# A helical minibinder against stage V sporulation protein S

## The starting interface

The starting design is a 64-residue, three-helix minibinder directed at stage V sporulation protein S from a Chloroflexia bacterium. All structures and effects described here are computed predictions, plausible but untested by experiment.

Target sequence: MQEIIREDDLRSGAADEYVDGSALQGQRLLDAPILVAEEPVGVQILKVSARSQPSMLAGAIAGVLRSGDIAQLQAIGAGAVNQAVKAIATARTYLEDDDIDLMCLPAFTQVELEGKQRTAISIRVEQF

Starting design: SLSDEEREEIYEALAAIIGSYMVSGREKEAYETFEILKDVAENGSPELQEFAEDVRETIDEFFQ

In silico complex, binder last:
């Protein structure tokens, strides 16, 4: 498969494709003065619908954040947005024992659904 | 013998565990946990049973 990176080409694989993500951590590169090589943080795209169950989605969000990755929720329509927000709120409860706080950044985005461009809400959720 | 409230709490905990297994790539564990969730839902309300069917579809779509 050719790696032609355009926004229109990113929808293959039902938006569950992962960006290669590595935990950012200090690694020694020999004994030289430290310039720690940073690994990219992974982004996991989570599709949300009006039928998404908030507890299950919250578990997924918590799992992504525990791995040090970013969760990108994609929601089309008011019902899906409602479930996404409920899931984010629930995920905070799951993460209390991990001492992980989260932040979220909603934005408008365009996705292709059934050959048609649709406006969606994208919510980026990451550790705070 | 479980109350409806207790059943929903157990269901929600299992659903969250399934979600975490899915994003960790732990397909076998996701399906094993689903079997437990299905058993919990079978003795619950029709709404809970329908929710369990949706969970199975979600796991299938995630790993296809």
């Amino acid at each position: 498969m050719q790696e032609i990176i355009r926004e229109d080409d990113l929808r293959s694989g039902a938006a569950d494709e992962y960006v290669d993500g590595s935990a950012l951590q200090g690694q020694r590169l020999l004994d030289a003065p430290i310039l720690v090589a940073e690994e990219p943080v992974g982004v996991q795209i989570l599709k949300v619908s009006a039928r998404s169950q908030p507890s299950m989605l919250a578990g997924a969000i918590a799992g992504v954040l525990r791995s040090g990755d970013i969760a990108q929720l994609q929601a089309i329509g008011a019902g899906a947005v409602n479930q996404a927000v409920k899931a984010i709120a629930t995920a905070r409860t799951y993460l209390e024992d991990d001492d992980i706080d989260l932040m979220c950044l909603p934005a408008f985005t365009q996705v292709e659904l059934e050959g048609k461009q649709r406006t969606a809400i994208s919510i980026r959720v990451e550790q705070f | 013998s479980l109350s409806d409230e207790e059943r929903e709490e157990i269901y929600e905990a299992l659903a969250a565990i399934i979600g975490s297994y899915m994003v960790s790539g732990r397909e076998k564990e996701a399906y094993e946990t689903f079997e437990i969730l299905k058993d919990v839902a079978e003795n619950g309300s029709p709404e809970l049973q329908e929710f369990a069917e949706d969970v199975r579809e979600t796991i299938d779509e995630f790993f296809q």

Binder helix 1 lies along the target helix that carries S55, M56 and A60. Binder Y11 hydrogen-bonds to target Q53, while binder E12, A15 and A16 rest against target S55, M56 and Y94, respectively. Binder V23 covers target A60, G63 and V64 and makes a backbone hydrogen bond to target Q44.

Binder M22, together with V55 and T58 of helix 3, also gathers around target M56. Nearby, binder F51 meets target Q53, and binder D54 forms a salt bridge with target R51.

All mutations are in the binder. Each mutant is built on and compared with the reference, the best design so far, which is initially the starting design.

## Helix 1 and the facing target helix

When G19V+V23Y is modeled, the complex is strongly destabilized. In the reference, binder G19 grazes target M56, G59 and A60, and binder V23 lies against the same helix. The mutant has no reliable placement. The helices may approach too closely for the added bulk, though either mutation could be responsible.

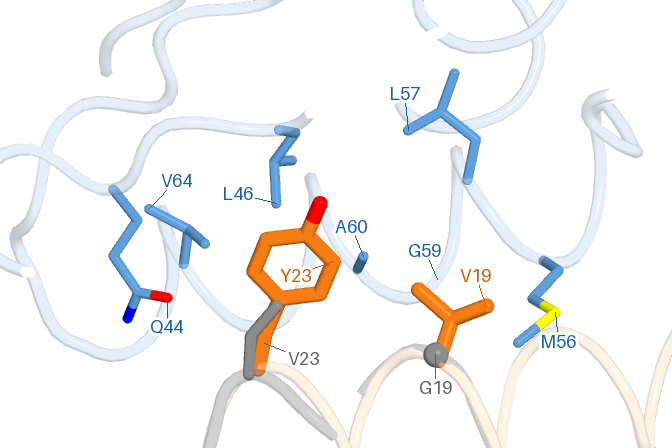
G19V+V23Y overlaid on the reference pose near target M56, G59, A60 and V64, with old side chains gray, new ones orange and target residues blue. Each close-up shows one of several predicted models, with close polar atoms joined by dashes; the text counts only contacts that most of the models share.

Once E12Y+V23I is made, the predicted interaction is severely undermined. The glutamate beside target S55 becomes a bulky aromatic, and the valine over target A60, G63 and V64 grows by one carbon. No dependable complex emerges to show which change matters.

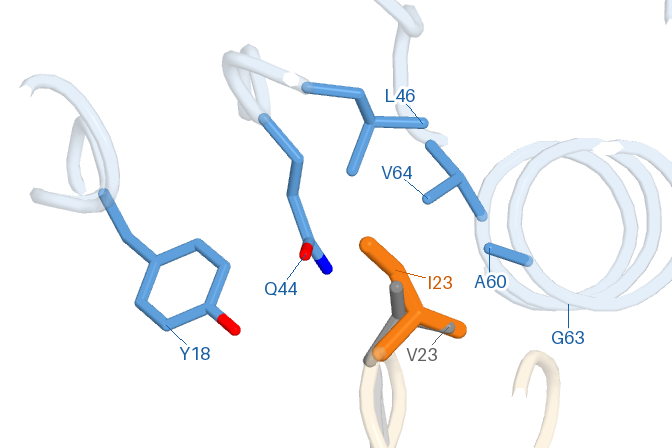
V23I overlaid on the reference pose near target Q44, A60, G63 and V64.

Against the target, S20L+V55T is predicted to perform far worse than the reference. Binder S20 originally skims target G59, A60, G63 and R66, and binder V55 touches target M56. The mutant's position is uncertain, but leucine beside a charged arginine and a hydroxyl beside a nonpolar methionine are both plausible mismatches.

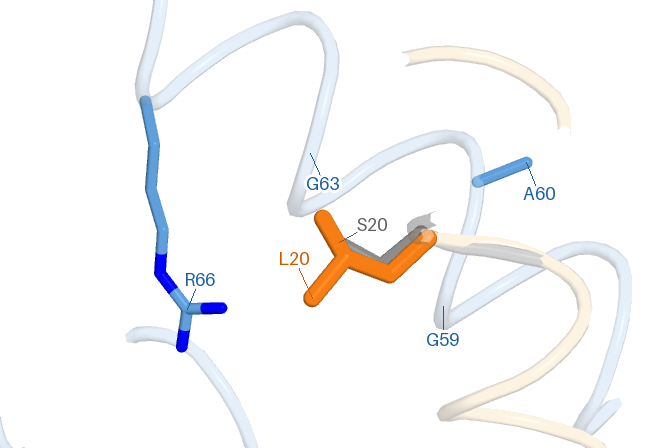
S20L with target G59, A60, G63 and R66.

When A15V+A16S is modeled, the complex is destabilized. Binder V15 keeps target M56 and adds target S55, while binder S16 still meets target Y94. Binder E12 also gains a hydrogen bond to target S55, and binder V23 settles against target Q44. These added contacts leave the decline unexplained.

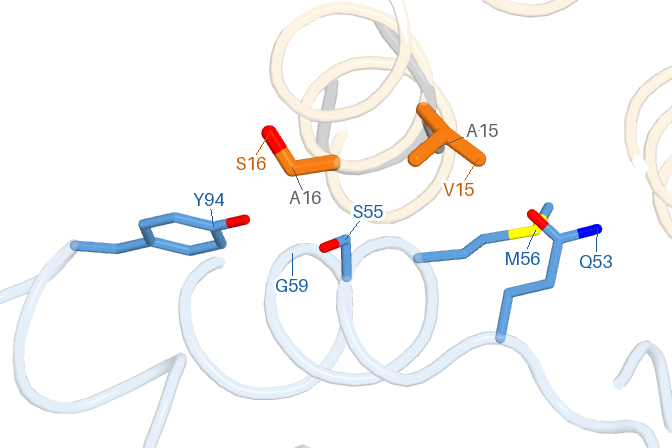
A15V+A16S with target S55, M56 and Y94.

Once G19E+V23L is made, the modeled interaction is greatly weakened. The binder no longer finds a well-defined position. Glutamate would bring bulk and charge to where glycine approaches target M56, G59 and A60, and leucine may fit the valine's site poorly.

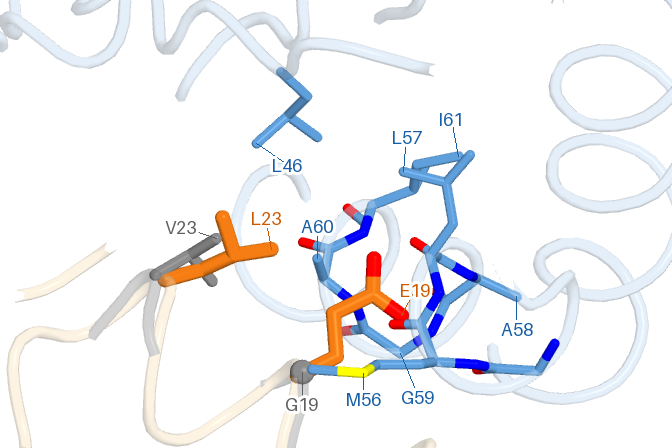
G19E+V23L overlaid on the reference pose near target M56, G59 and A60.

## The middle of helix 1 and the C-terminal end

Against the target, I18V+F62D is predicted to perform worse than the reference. Binder position 18 only brushes target M56 with either residue. Binder F62 has no persistent partner, and D62 merely grazes target I4. Lost hydrophobic bulk may loosen the binder itself, but the contacts offer little explanation.

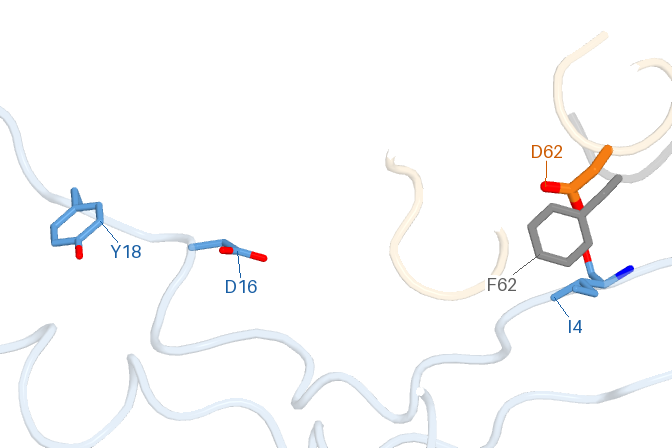
F62D with target I4, D16 and Y18.

When S20E+F62W is modeled, the complex is strongly stabilized. Where serine only skims the surface, binder E20 lies against target G63 and R66 and forms a salt bridge with the arginine. Binder W62 reaches target L46, which phenylalanine does not. Charge pairing and the larger hydrophobic ring may both contribute, and this mutant becomes the reference.

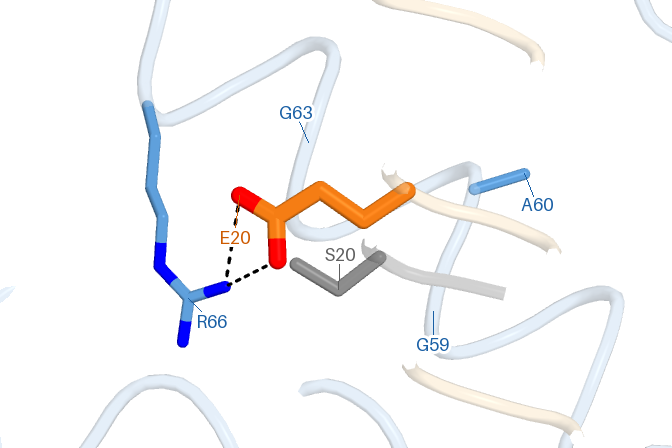
S20E with target G59, A60, G63 and R66.

Once G19S+Q64K is made, the predicted interaction is severely undermined. The mutant cannot be placed with confidence. Binder Q64 sits at the chain end without a lasting target contact, so suspicion falls on position 19, where even serine may crowd target M56, G59 and A60.

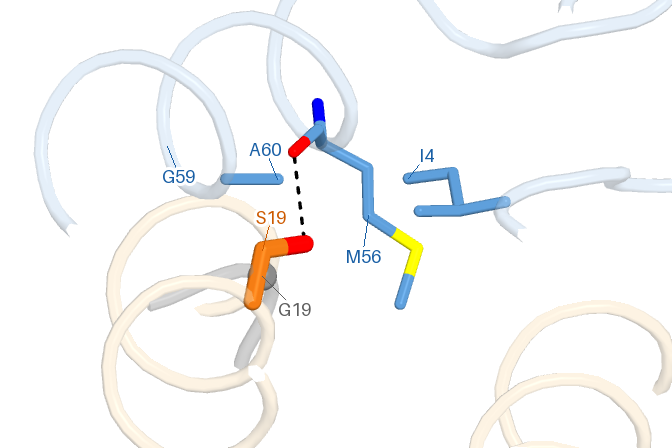
G19S with target M56, G59 and A60.

Against the target, E12A+G19K is predicted to perform far worse than the reference. Again, no trustworthy arrangement results. Alanine shortens the side chain that meets target S55, and lysine puts a long, charged chain at the close approach between helices. Every glycine replacement so far shares this outcome, suggesting a lack of room, although none is tested alone.

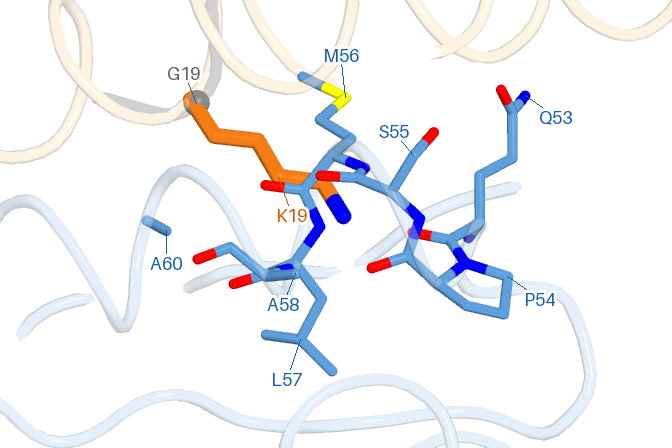
G19K overlaid on the reference pose near target S55, M56 and A60.

When T58L+W62F is modeled, the complex is strongly destabilized. Binder L58 touches target M56 as threonine does, but the return to F62 removes the contact with target L46. This points to a role for tryptophan, without excluding a cost from leucine.

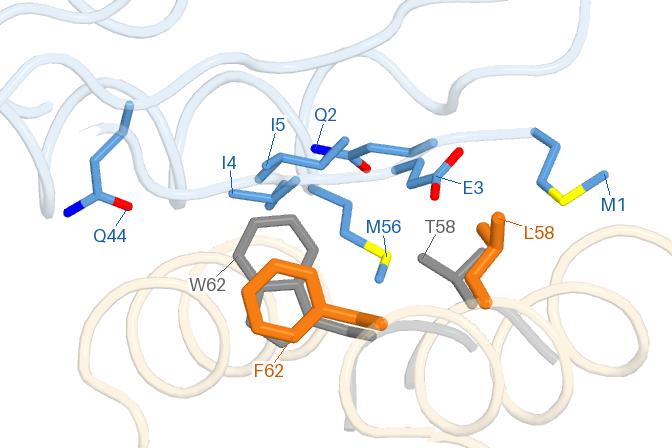
T58L+W62F with target I4, Q44 and M56.

## Around target A60 and M56

Once V23S+E57M is made, the predicted interaction is weakened. Binder S23 keeps the backbone hydrogen bond to target Q44, stays against target A60 and bonds to its backbone, but loses target G63 and V64. Binder position 57 has no steady partner before or after. The new polar bond apparently does not make up for valine's nonpolar coverage.

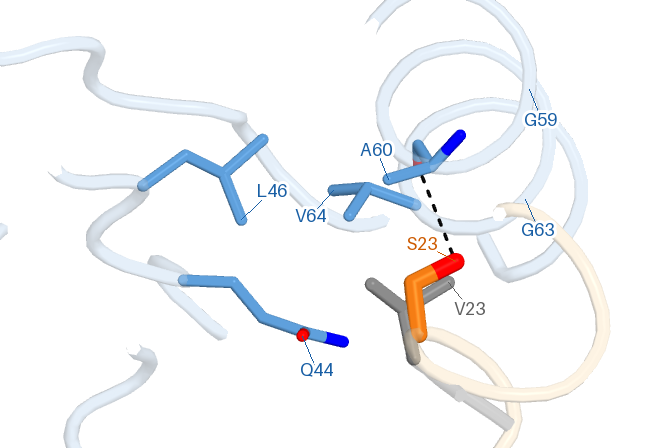
V23S with target Q44, A60, G63 and V64.

Against the target, A16H+T58Y is predicted to perform on par with the reference. Binder H16 retains target Y94 and adds target G59. Binder Y58 retains target M56, adds target L57 and hydrogen-bonds to the backbone of target K47. Meanwhile, binder E20 shifts from target G63 to G59, binder Y11 loses its bond to target Q53, and binder M22 leaves target M56. Gains and losses seem to cancel, and the reference stands.

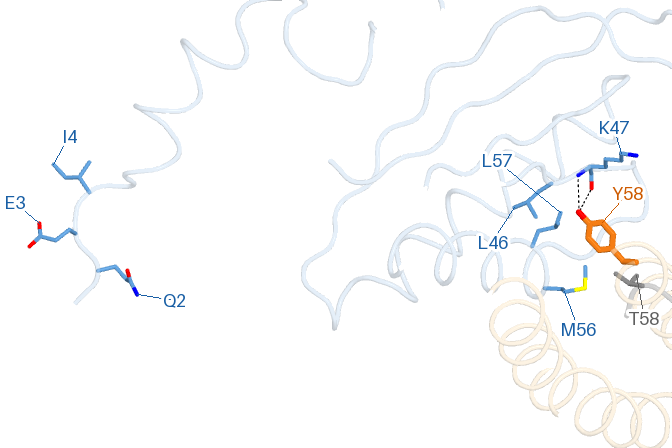
T58Y with target K47, M56 and L57.

## Target R51 to S55 and the binder's periphery

When E12D+F51N is modeled, the complex is stabilized. Binder D12 stays against target S55 and now hydrogen-bonds to it, perhaps because the shorter side chain positions its carboxylate better. Binder N51 preserves phenylalanine's contact and backbone hydrogen bond with target Q53. Their contributions cannot be separated, and both mutations pass into the new reference.

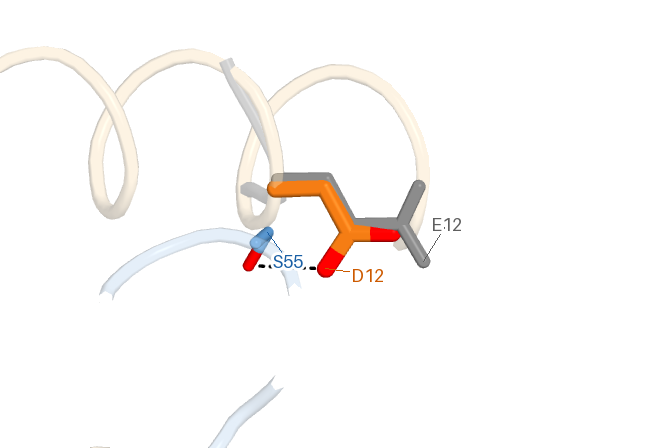
E12D with target S55.

Once N43G+D54F is made, the predicted interaction remains about as in the reference. Binder F54 trades the salt bridge for contact between its ring and target R51, and binder W62 gains target I4. Binder position 43, in helix 2, stays out of the interface. Aromatic rings often lie favorably against arginine, which may offset the lost charge pair. Neither mutation is kept.

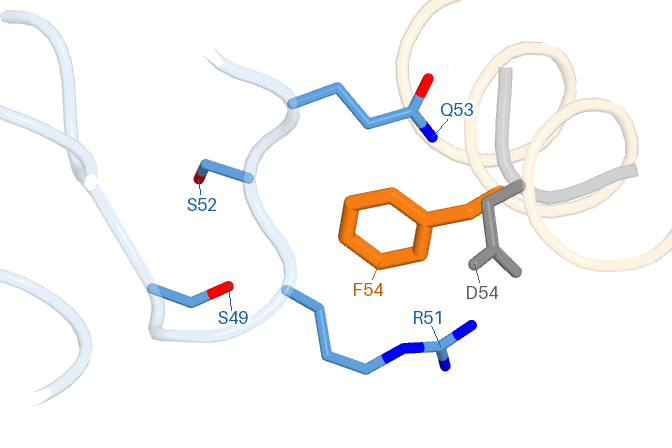
D54F with target S49, R51, S52 and Q53.

Against the target, Y11F+D54F is predicted to roughly match the reference. Lacking the hydroxyl, binder F11 loses its hydrogen bond to target Q53, and the backbone bond from binder N51 to that residue also disappears. Binder F54 gives up the salt bridge but rests on target R51 and S52, possibly compensating. The reference is retained.

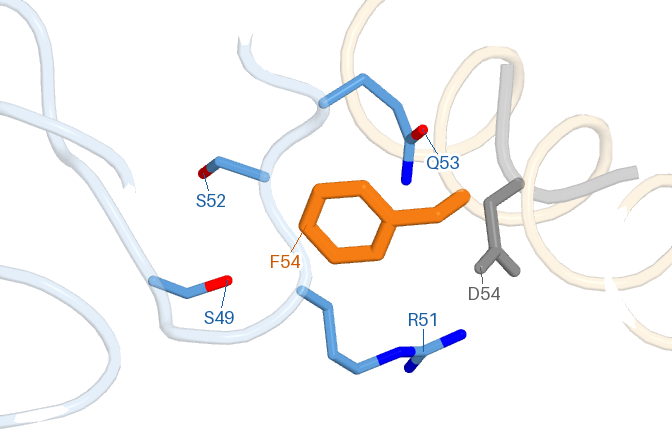
D54F beside target S49, R51, S52 and Q53.

When S1H+K38R is modeled, the complex is essentially unaffected. Neither the binder's N-terminal residue nor position 38 in helix 2 engages the target before or after, and these mutations are not carried forward.

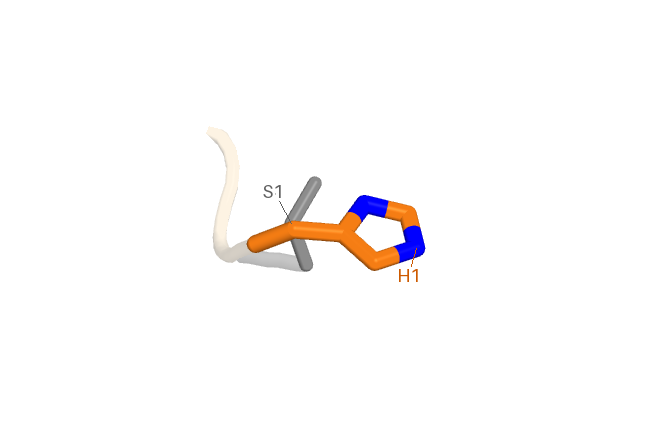
S1H, with no target residue close enough to be drawn.

## The complete interface

The best design is the start plus E12D+S20E+F51N+F62W. It is predicted to perform far better than the starting design, with a confidently modeled interface.

Final design: SLSDEEREEIYDALAAIIGEYMVSGREKEAYETFEILKDVAENGSPELQENAEDVRETIDEWFQ

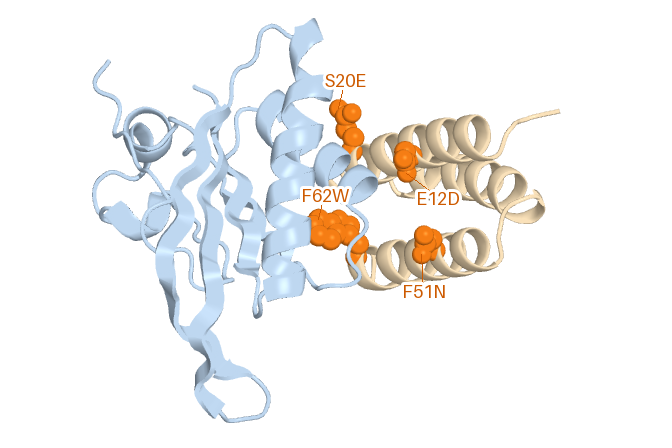
The final complex, with the target pale blue, the binder pale orange and the E12D+S20E+F51N+F62W side chains as orange spheres.

The predictions favor a largely nonpolar enclosure for target M56, built from binder A15, M22, V55 and T58. Along the facing target helix, they favor glycine at binder position 19 and valine at 23. Around this center, the preferred binder residues are glutamate at 20 for target R66, tryptophan at 62 for target L46, aspartate at 12 for target S55 and asparagine at 51 beside target Q53, although these are supported only in pairs. Binder position 54 accepts either aspartate or phenylalanine against target R51.

The modeled results argue against adding a side chain at binder position 19, making 23 larger or polar, or giving up the large ring at 62. They also caution against counting on extra contacts alone, since a mutant can touch more of the target without any predicted gain.